Side-chain replacements in a nanobody against a TIR domain-containing protein

The target is a TIR domain-containing protein: MGMKKQVFLSFSAEDLLQVRGLRLLKDNPNLELDFYDESIREVIDSKDADYIKRVIREKIRRSSVTVCLIGETTYKSKWVDWELETSDQEGNKIIVMALKGIDSAVLPKFAKENDMTFYEWNPELFAKLI

The starting nanobody, numbered sequentially rather than by an antibody scheme: QVQLQESGGGLVQAGGSLRLSCAASGSNFRIYEMGWYRQAPGKEREQVAGITSKGITYYADSVKGRFTISRDNDTVYLQMNSLKPEDTAVYYCAAFVTADEDDTRLRRYWGQGTQVTVSS

Modelled complex:
């Protein structure tokens, strides 16, 4: 008996197309995926950081698991560190996994400070961990 | 700087076993994840198995139940049982490693590879 897992994805905006192409996650009927897509925020005041944080926190609160998908530029995203910290505050399970094909990555500071396990890309492992 | 050195490859009959080892060496490094990849002629390199710093293991479907990855400090092992001709490939050790324990930048390092040949 399985319930749908509510998963929040945390990743750098530069990785959006690769994340959208994750067919295993997209085609899994037991998953409900959410994330904040900065590319479609034209109707939201993008300079109001407090508003954006409230939107993201609500998405995290609706989720039970947060997966940080690390690409080559994830360390440049100020939102990824905040999303991980917020996920911890909301009691989500946090998984830190590299995207397929990367050879170098900077761990988000929150993940390093909390000694979080780093996983190489593996979609079956992803399904088992969430 | 970190170097990865594989050993244990060779020629084996189908149904046989091999044990691969990979030792990481260098100064002042921390390993976050180690694993094995393989590449058969004309094919892309593929993940075989991995093991995290906390001992969590994972495997490709094609080797589940036959291969076992384990780790002792900076050495990773791959026990390969019930080998098939389809397992013939160059096997590469890989690791995500920081160059300094305080560094947050992980880089993937590769060994030079060891040949595994499974004859029928």
């Amino acid at each position: 008996m399985g319930m749908k897992k509510q998963v929040f994805l945390s990743f750098s905006a530069e990785d959006l197309l690769q994340v959208r192409g994750l067919r295993l996650l997209k085609d899994n009927p037991n998953l409900e995926l959410d994330f904040y897509d900065e590319s479609i925020r034209e109707v939201i005041d993008s300079k109001d950081a407090d508003y954006i944080k409230r939107v993201i926190r609500e998405k995290i609160r609706r989720s039970s698991v947060t997966v940080c998908l690390i690409g080559e530029t994830t360390y440049k995203s100020k939102w990824v560190d905040w999303e991980l910290e917020t996920s911890d505050q909301e009691g989500n399970k946090i998984i830190v996994m590299a995207l397929k094909g990367i050879d170098s990555a900077v761990l988000p500071k929150f993940a390093k400070e909390n000694d979080m396990t780093f996983y190489e890309w593996n979609p079956e492992l992803f399904a088992k961990l969430i | 700087q970190v170097q990865l050195q594989e050993s244990g490859g060779g020629l084996v009959q189908a149904g046989g076993s091999l044990r691969l080892s990979c030792a990481a060496s260098g100064s002042n490094f921390r390993i976050y994840e180690m694993g094995w990849y393989r590449q058969a002629p004309g094919k892309e390199r593929e993940q075989v198995a991995g093991i995290t710093s906390k001992g969590i293991t994972y495997y490709a479907d094609s080797v589940k139940g036959r291969f076992t990855i384990s780790r002792d400090n900076d050495t990773v092992y791959l026990q390969m049982n019930s080998l098939k001709p389809e397992d013939t490939a160059v096997y590469y050790c890989a690791a995500f490693v920081t160059a300094d324990e305080d560094d947050t930048r992980l880089r993937r390092y590769w060994g030079q590879g060891t040949q595994v040949t499974v004859s029928s």

Nothing here is measured in the lab: every structure and every effect is a computer prediction.

For R108N, predicted binding moves sharply downward. Arg108, in the binder's CDR3, forms salt bridges with target Asp103 and Glu120 and hydrogen-bonds to the backbone of target Ile102. Asparagine is short and neutral, so it presumably cannot tie these groups together, and the mutant has no reliable docked position.

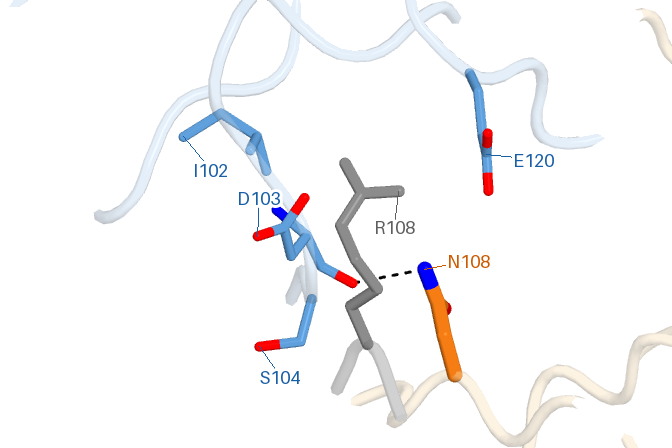
R108N beside target Ile102, Asp103 and Glu120, with the old side chain gray, the new one orange and target residues blue. Only one of the repeated predictions is pictured each time, with dashes for its possible hydrogen bonds; the discussion ignores those that don't recur across predictions.

Our model suggests that Y58F + F96L + L106Y severely hinders recognition of the target. In the parent sequence, still the starting one, CDR2 Tyr58 lies against target Asn122 and Leu125, while CDR3 Phe96 and Leu106 both meet target Phe118. The mutant cannot be placed with confidence, so the lost hydroxyl and the reshaped hydrophobic patch both remain suspects.

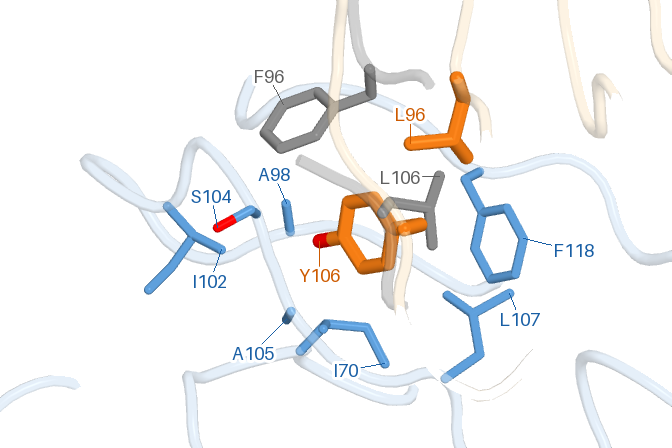
L106Y and F96L near target Ile102, Ala105, Leu107 and Phe118.

Y32M + Y58N + R105H is predicted to bind far more loosely than the parent sequence. Besides Tyr58, the binder gives up CDR1 Tyr32, which hydrogen-bonds to target Lys112, and CDR3 Arg105, which does so to target Ser104. All three loops change at once, and no convincing complex emerges to show which matters most.

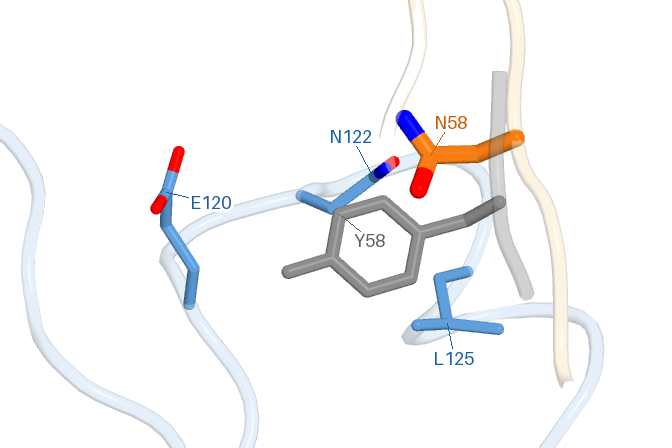
Y58N with target Glu120, Asn122 and Leu125.

In mutant E33L, modelled binding is enhanced. Glu33 of CDR1 presses against target Glu120, putting two negative charges together. Leucine keeps that packing and reaches target Tyr119, while binder Tyr58 settles against target Glu120 and Glu124. Relief of the repulsion is the likely reason, and E33L joins the parent sequence.

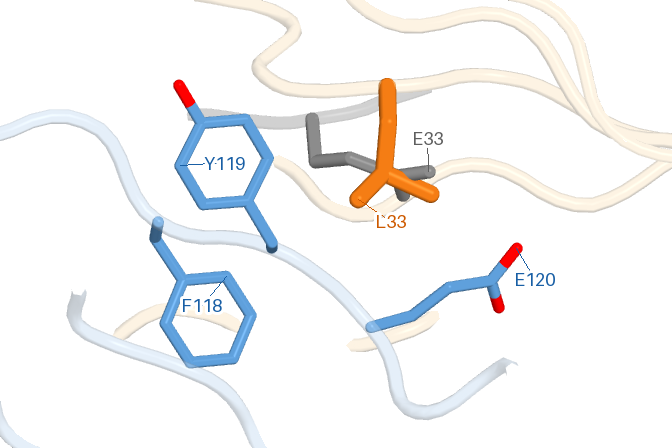
E33L with target Phe118, Tyr119 and Glu120.

Predicted affinity for Y32S + T104G goes up. Binder Tyr32 rests on target Phe118, whereas serine hydrogen-bonds to that residue's backbone. Thr104 in CDR3 only grazes the target, and glycine makes no lasting contact, though it may let the loop relax. Either replacement could be responsible, and both are carried forward.

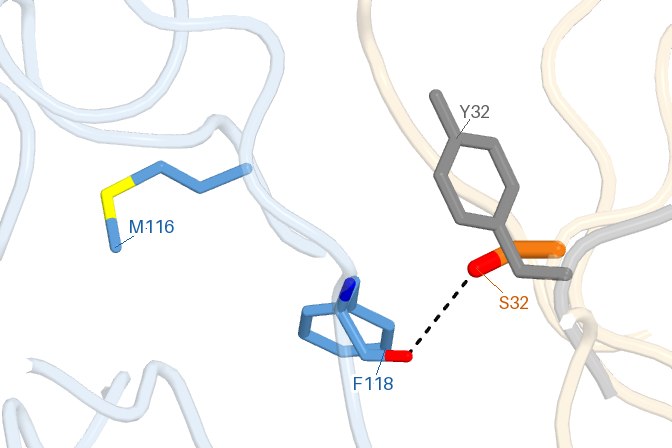
Y32S beside target Met116 and Phe118.

Here S32L + Y59I + R107Y lowers computed binding. Binder Leu32 loses serine's hydrogen bond, and CDR2 Ile59 loses the backbone hydrogen bond that Tyr59 makes to target Glu124. The new CDR3 Tyr107 leans on target Ser104, but that apparently does not compensate.

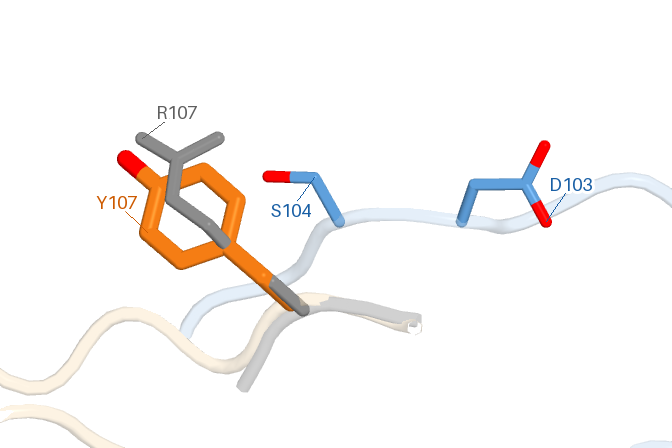
R107Y beside target Asp103 and Ser104.

For S32Y + Y58K + R108Y, the predicted direction of binding is steeply downward. The binder loses the Arg108 salt bridges and the Tyr58 ring, which now covers target Glu120, Asn122, Glu124 and Leu125. There is no dependable structure to inspect, but R108N suggests that losing the arginine could be enough.

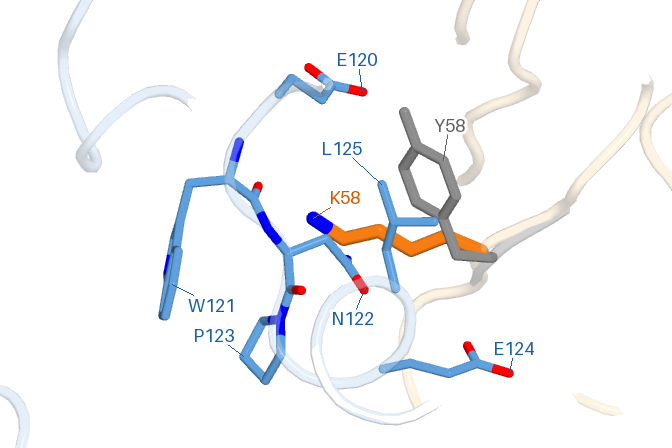
Y58K laid onto the earlier design's pose, with target Glu120, Asn122, Glu124 and Leu125.

Our model suggests that Y58N alone hinders recognition. Tyrosine hydrogen-bonds to target Glu120 and spreads across the start of the neighbouring helix, whereas asparagine keeps only the contact with target Leu125. A small polar side chain seems unable to cover this surface.

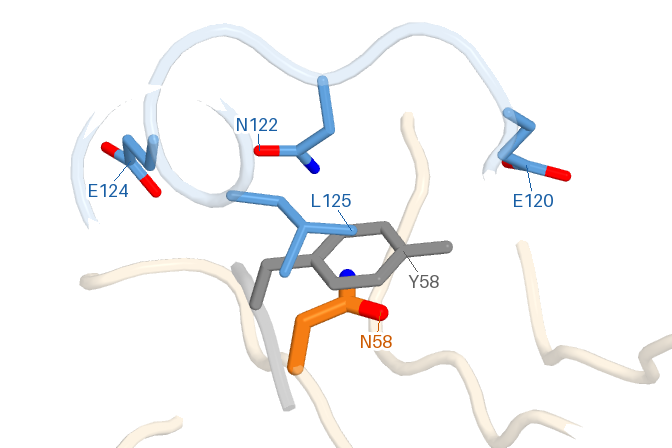
Y58N with target Glu120, Asn122, Glu124 and Leu125.

S53D + I56M + L106K is predicted to be about indistinguishable from the parent sequence, which stays. In CDR2, residue 53 still just brushes target Thr117, and Met56 extends its contact from target Leu125 to Leu129. Binder Lys106 keeps leucine's backbone hydrogen bond to target Ala105 and its packing against Leu107 and Phe118, probably through its aliphatic stem.

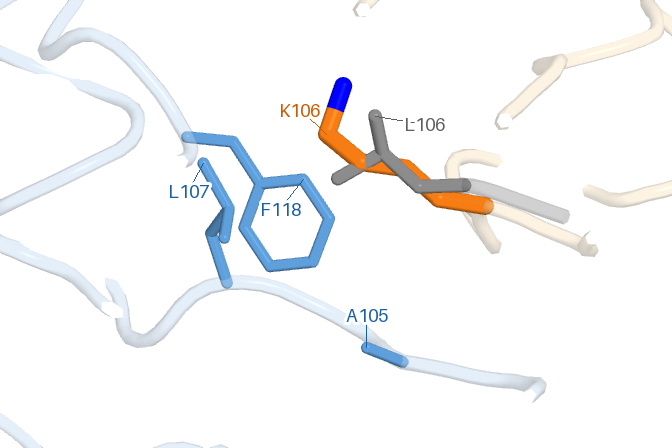
L106K with target Ala105, Leu107 and Phe118.

In mutant S32R + F96R + R107M, modelled binding is diminished. Binder Arg96 gains a salt bridge to target Glu120, but framework Tyr37 and Gln47 lose their hydrogen bonds to that same residue, so the arginine may simply displace existing partners. Binder Arg32 also forfeits serine's hydrogen bond, while Met107 picks up contact with target Ser104.

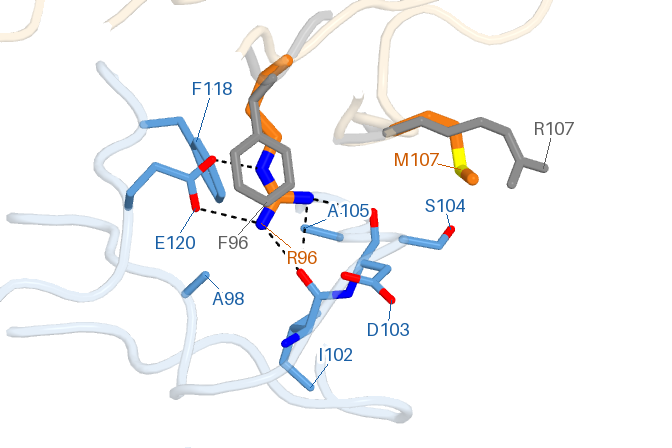
F96R and R107M near target Ile102, Asp103, Ser104, Phe118 and Glu120.

Predicted affinity for Y58F + R105N + L106F goes down a long way. Without the hydroxyl, binder Phe58 cannot hydrogen-bond to target Glu120, and Asn105 drops the bond to target Ser104. Binder Phe106 leaves target Leu107 for Ala98 and Ile102. The new packing apparently cannot offset these losses.

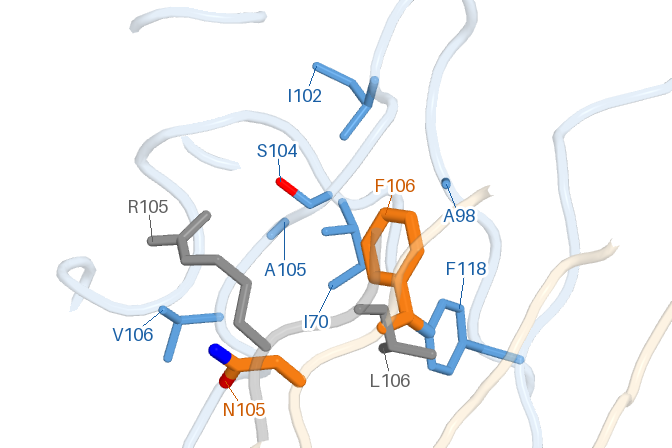
L106F and R105N near target Ala98, Ile102, Ser104, Val106 and Phe118.

Here F96S greatly lowers computed binding. The binder's phenyl ring sits against target Asp103, Phe118 and Glu120, in the middle of the site. Serine probably leaves a hole there, and the mutant finds no well-defined binding mode.

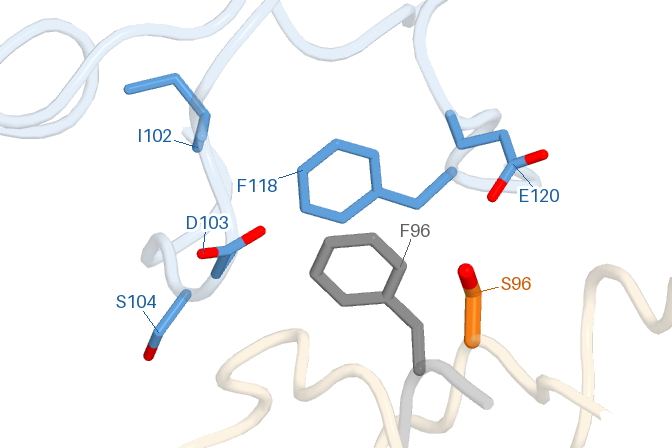
F96S with target Asp103, Phe118 and Glu120.

With T52W + Y58L, predicted binding moves sharply downward. In CDR2, Trp52 keeps threonine's contacts with target Tyr119 and Leu125 and adds a hydrogen bond to the backbone of target Phe118. Binder Leu58 still meets the helix but no longer engages target Glu120, and Gln47 loses its bond there too. Either the missing tyrosine or the tryptophan's bulk could be at fault.

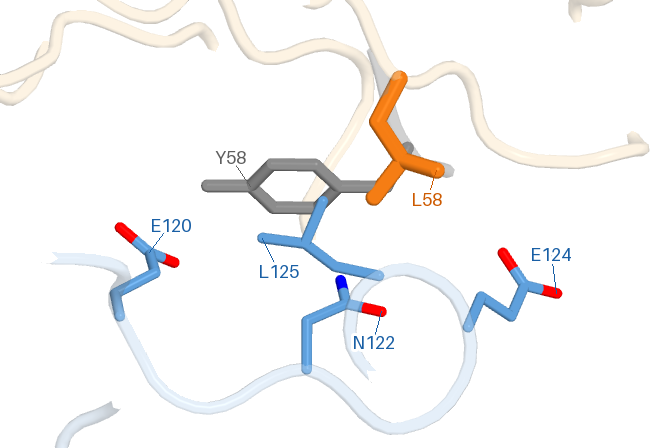
Y58L with target Glu120, Asn122, Glu124 and Leu125.

Our model suggests that R30N has little effect on recognition, and it is not kept. CDR1 Arg30 pairs with target Asp115 in the starting complex, but it has no persistent partner in the current parent sequence, and neither does asparagine. That salt bridge looks dispensable.

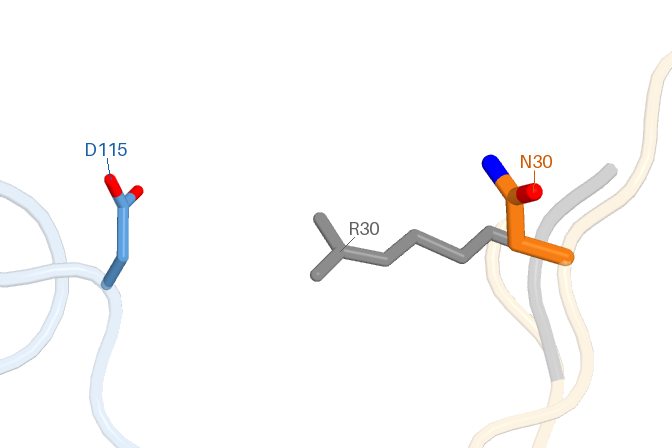
R30N with target Asp115.

G50H + L106H is predicted to be much looser than the parent sequence. CDR2 His50 gains a hydrogen bond to target Glu120, but may crowd a spot where glycine leaves room. Binder His106 keeps the backbone bond to target Ala105 yet loses contact with target Phe118, perhaps because a polar ring suits that patch poorly.

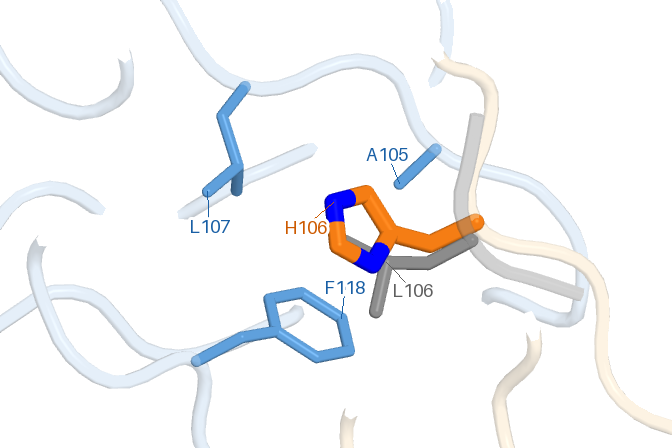
L106H with target Ala105, Leu107 and Phe118.

In mutant S32Y + V97A + L106I, modelled binding is enhanced, and all three replacements enter the parent sequence. The restored binder Tyr32 trades serine's hydrogen bond for packing against target Thr117 and Phe118. In CDR3, Ile106 makes the same contacts as leucine, and residue 97 has no regular target contact either way. The contacts do not really explain the gain, particularly as the reverse change at position 32 is also part of an improved mutant.

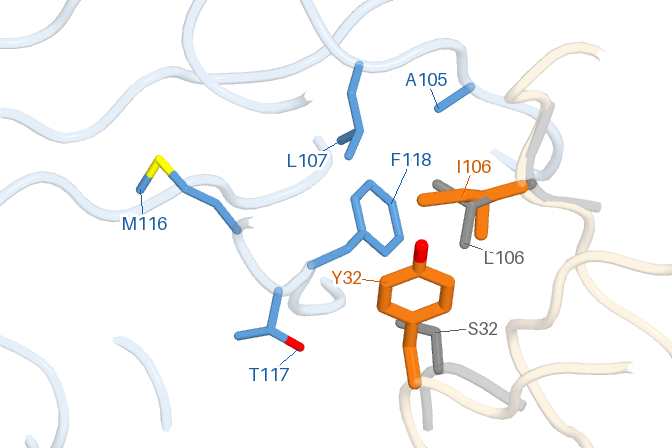
L106I and S32Y near target Ala105, Leu107, Thr117 and Phe118.

Predicted affinity for L33A + I106L stays about the same, and the parent sequence is retained. Binder Ala33 touches target Glu120 but no longer Tyr119, Leu106 reproduces isoleucine's contacts, and Gly104 gains a backbone hydrogen bond with target Leu107. That alanine is tolerated hints that losing the charge at position 33 matters more than adding bulk.

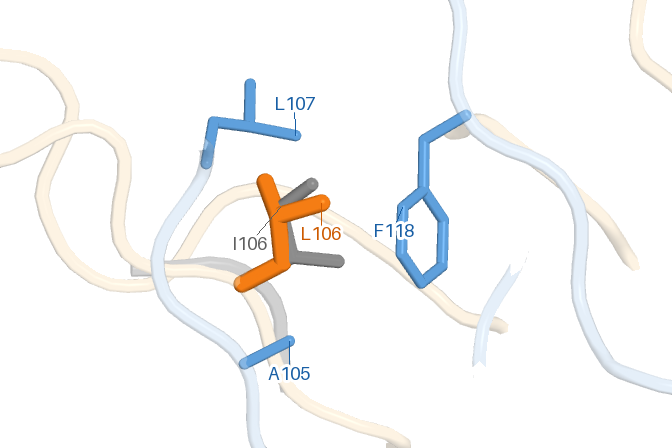
I106L with target Ala105, Leu107 and Phe118.

The best design overall carries E33L + V97A + T104G + L106I, has a confidently modelled interface and is predicted to bind far better than the start: QVQLQESGGGLVQAGGSLRLSCAASGSNFRIYLMGWYRQAPGKEREQVAGITSKGITYYADSVKGRFTISRDNDTVYLQMNSLKPEDTAVYYCAAFATADEDDGRIRRYWGQGTQVTVSS

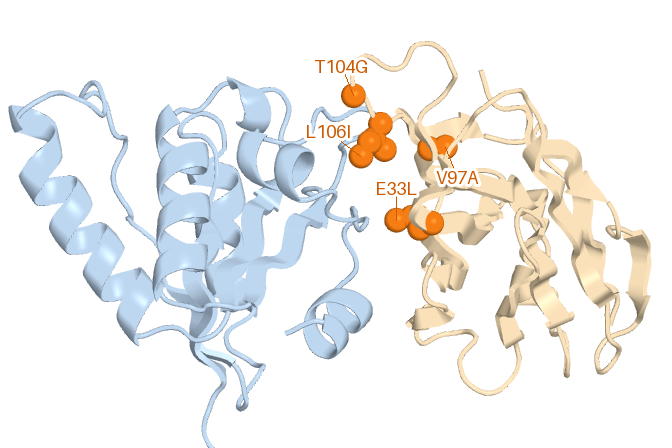
The whole final complex, with the target pale blue, the binder pale orange and side chains that differ from the start as orange spheres.

The predictions favor a binder organized around target Glu120, with Arg108 bridging it and target Asp103, Phe96 packing beside it, and Tyr37, Gln47 and Tyr58 supplying hydrogen bonds. Single replacements support a long cation at binder position 108, a large hydrophobic side chain at 96 and tyrosine at 58, as well as an uncharged residue at 33. Position 106 pairs its backbone with target Ala105 and does best with an aliphatic chain against target Leu107 and Phe118, while binder positions 30 and 32 allow some choice.

What the predictions disfavor is an acid facing target Glu120, or shrinking binder Tyr58, Phe96 or Arg108. Rings at binder position 106 also appear only in much poorer mutants, though always alongside other replacements. A new hydrogen bond or salt bridge is not expected to help if it costs the contacts already surrounding target Glu120.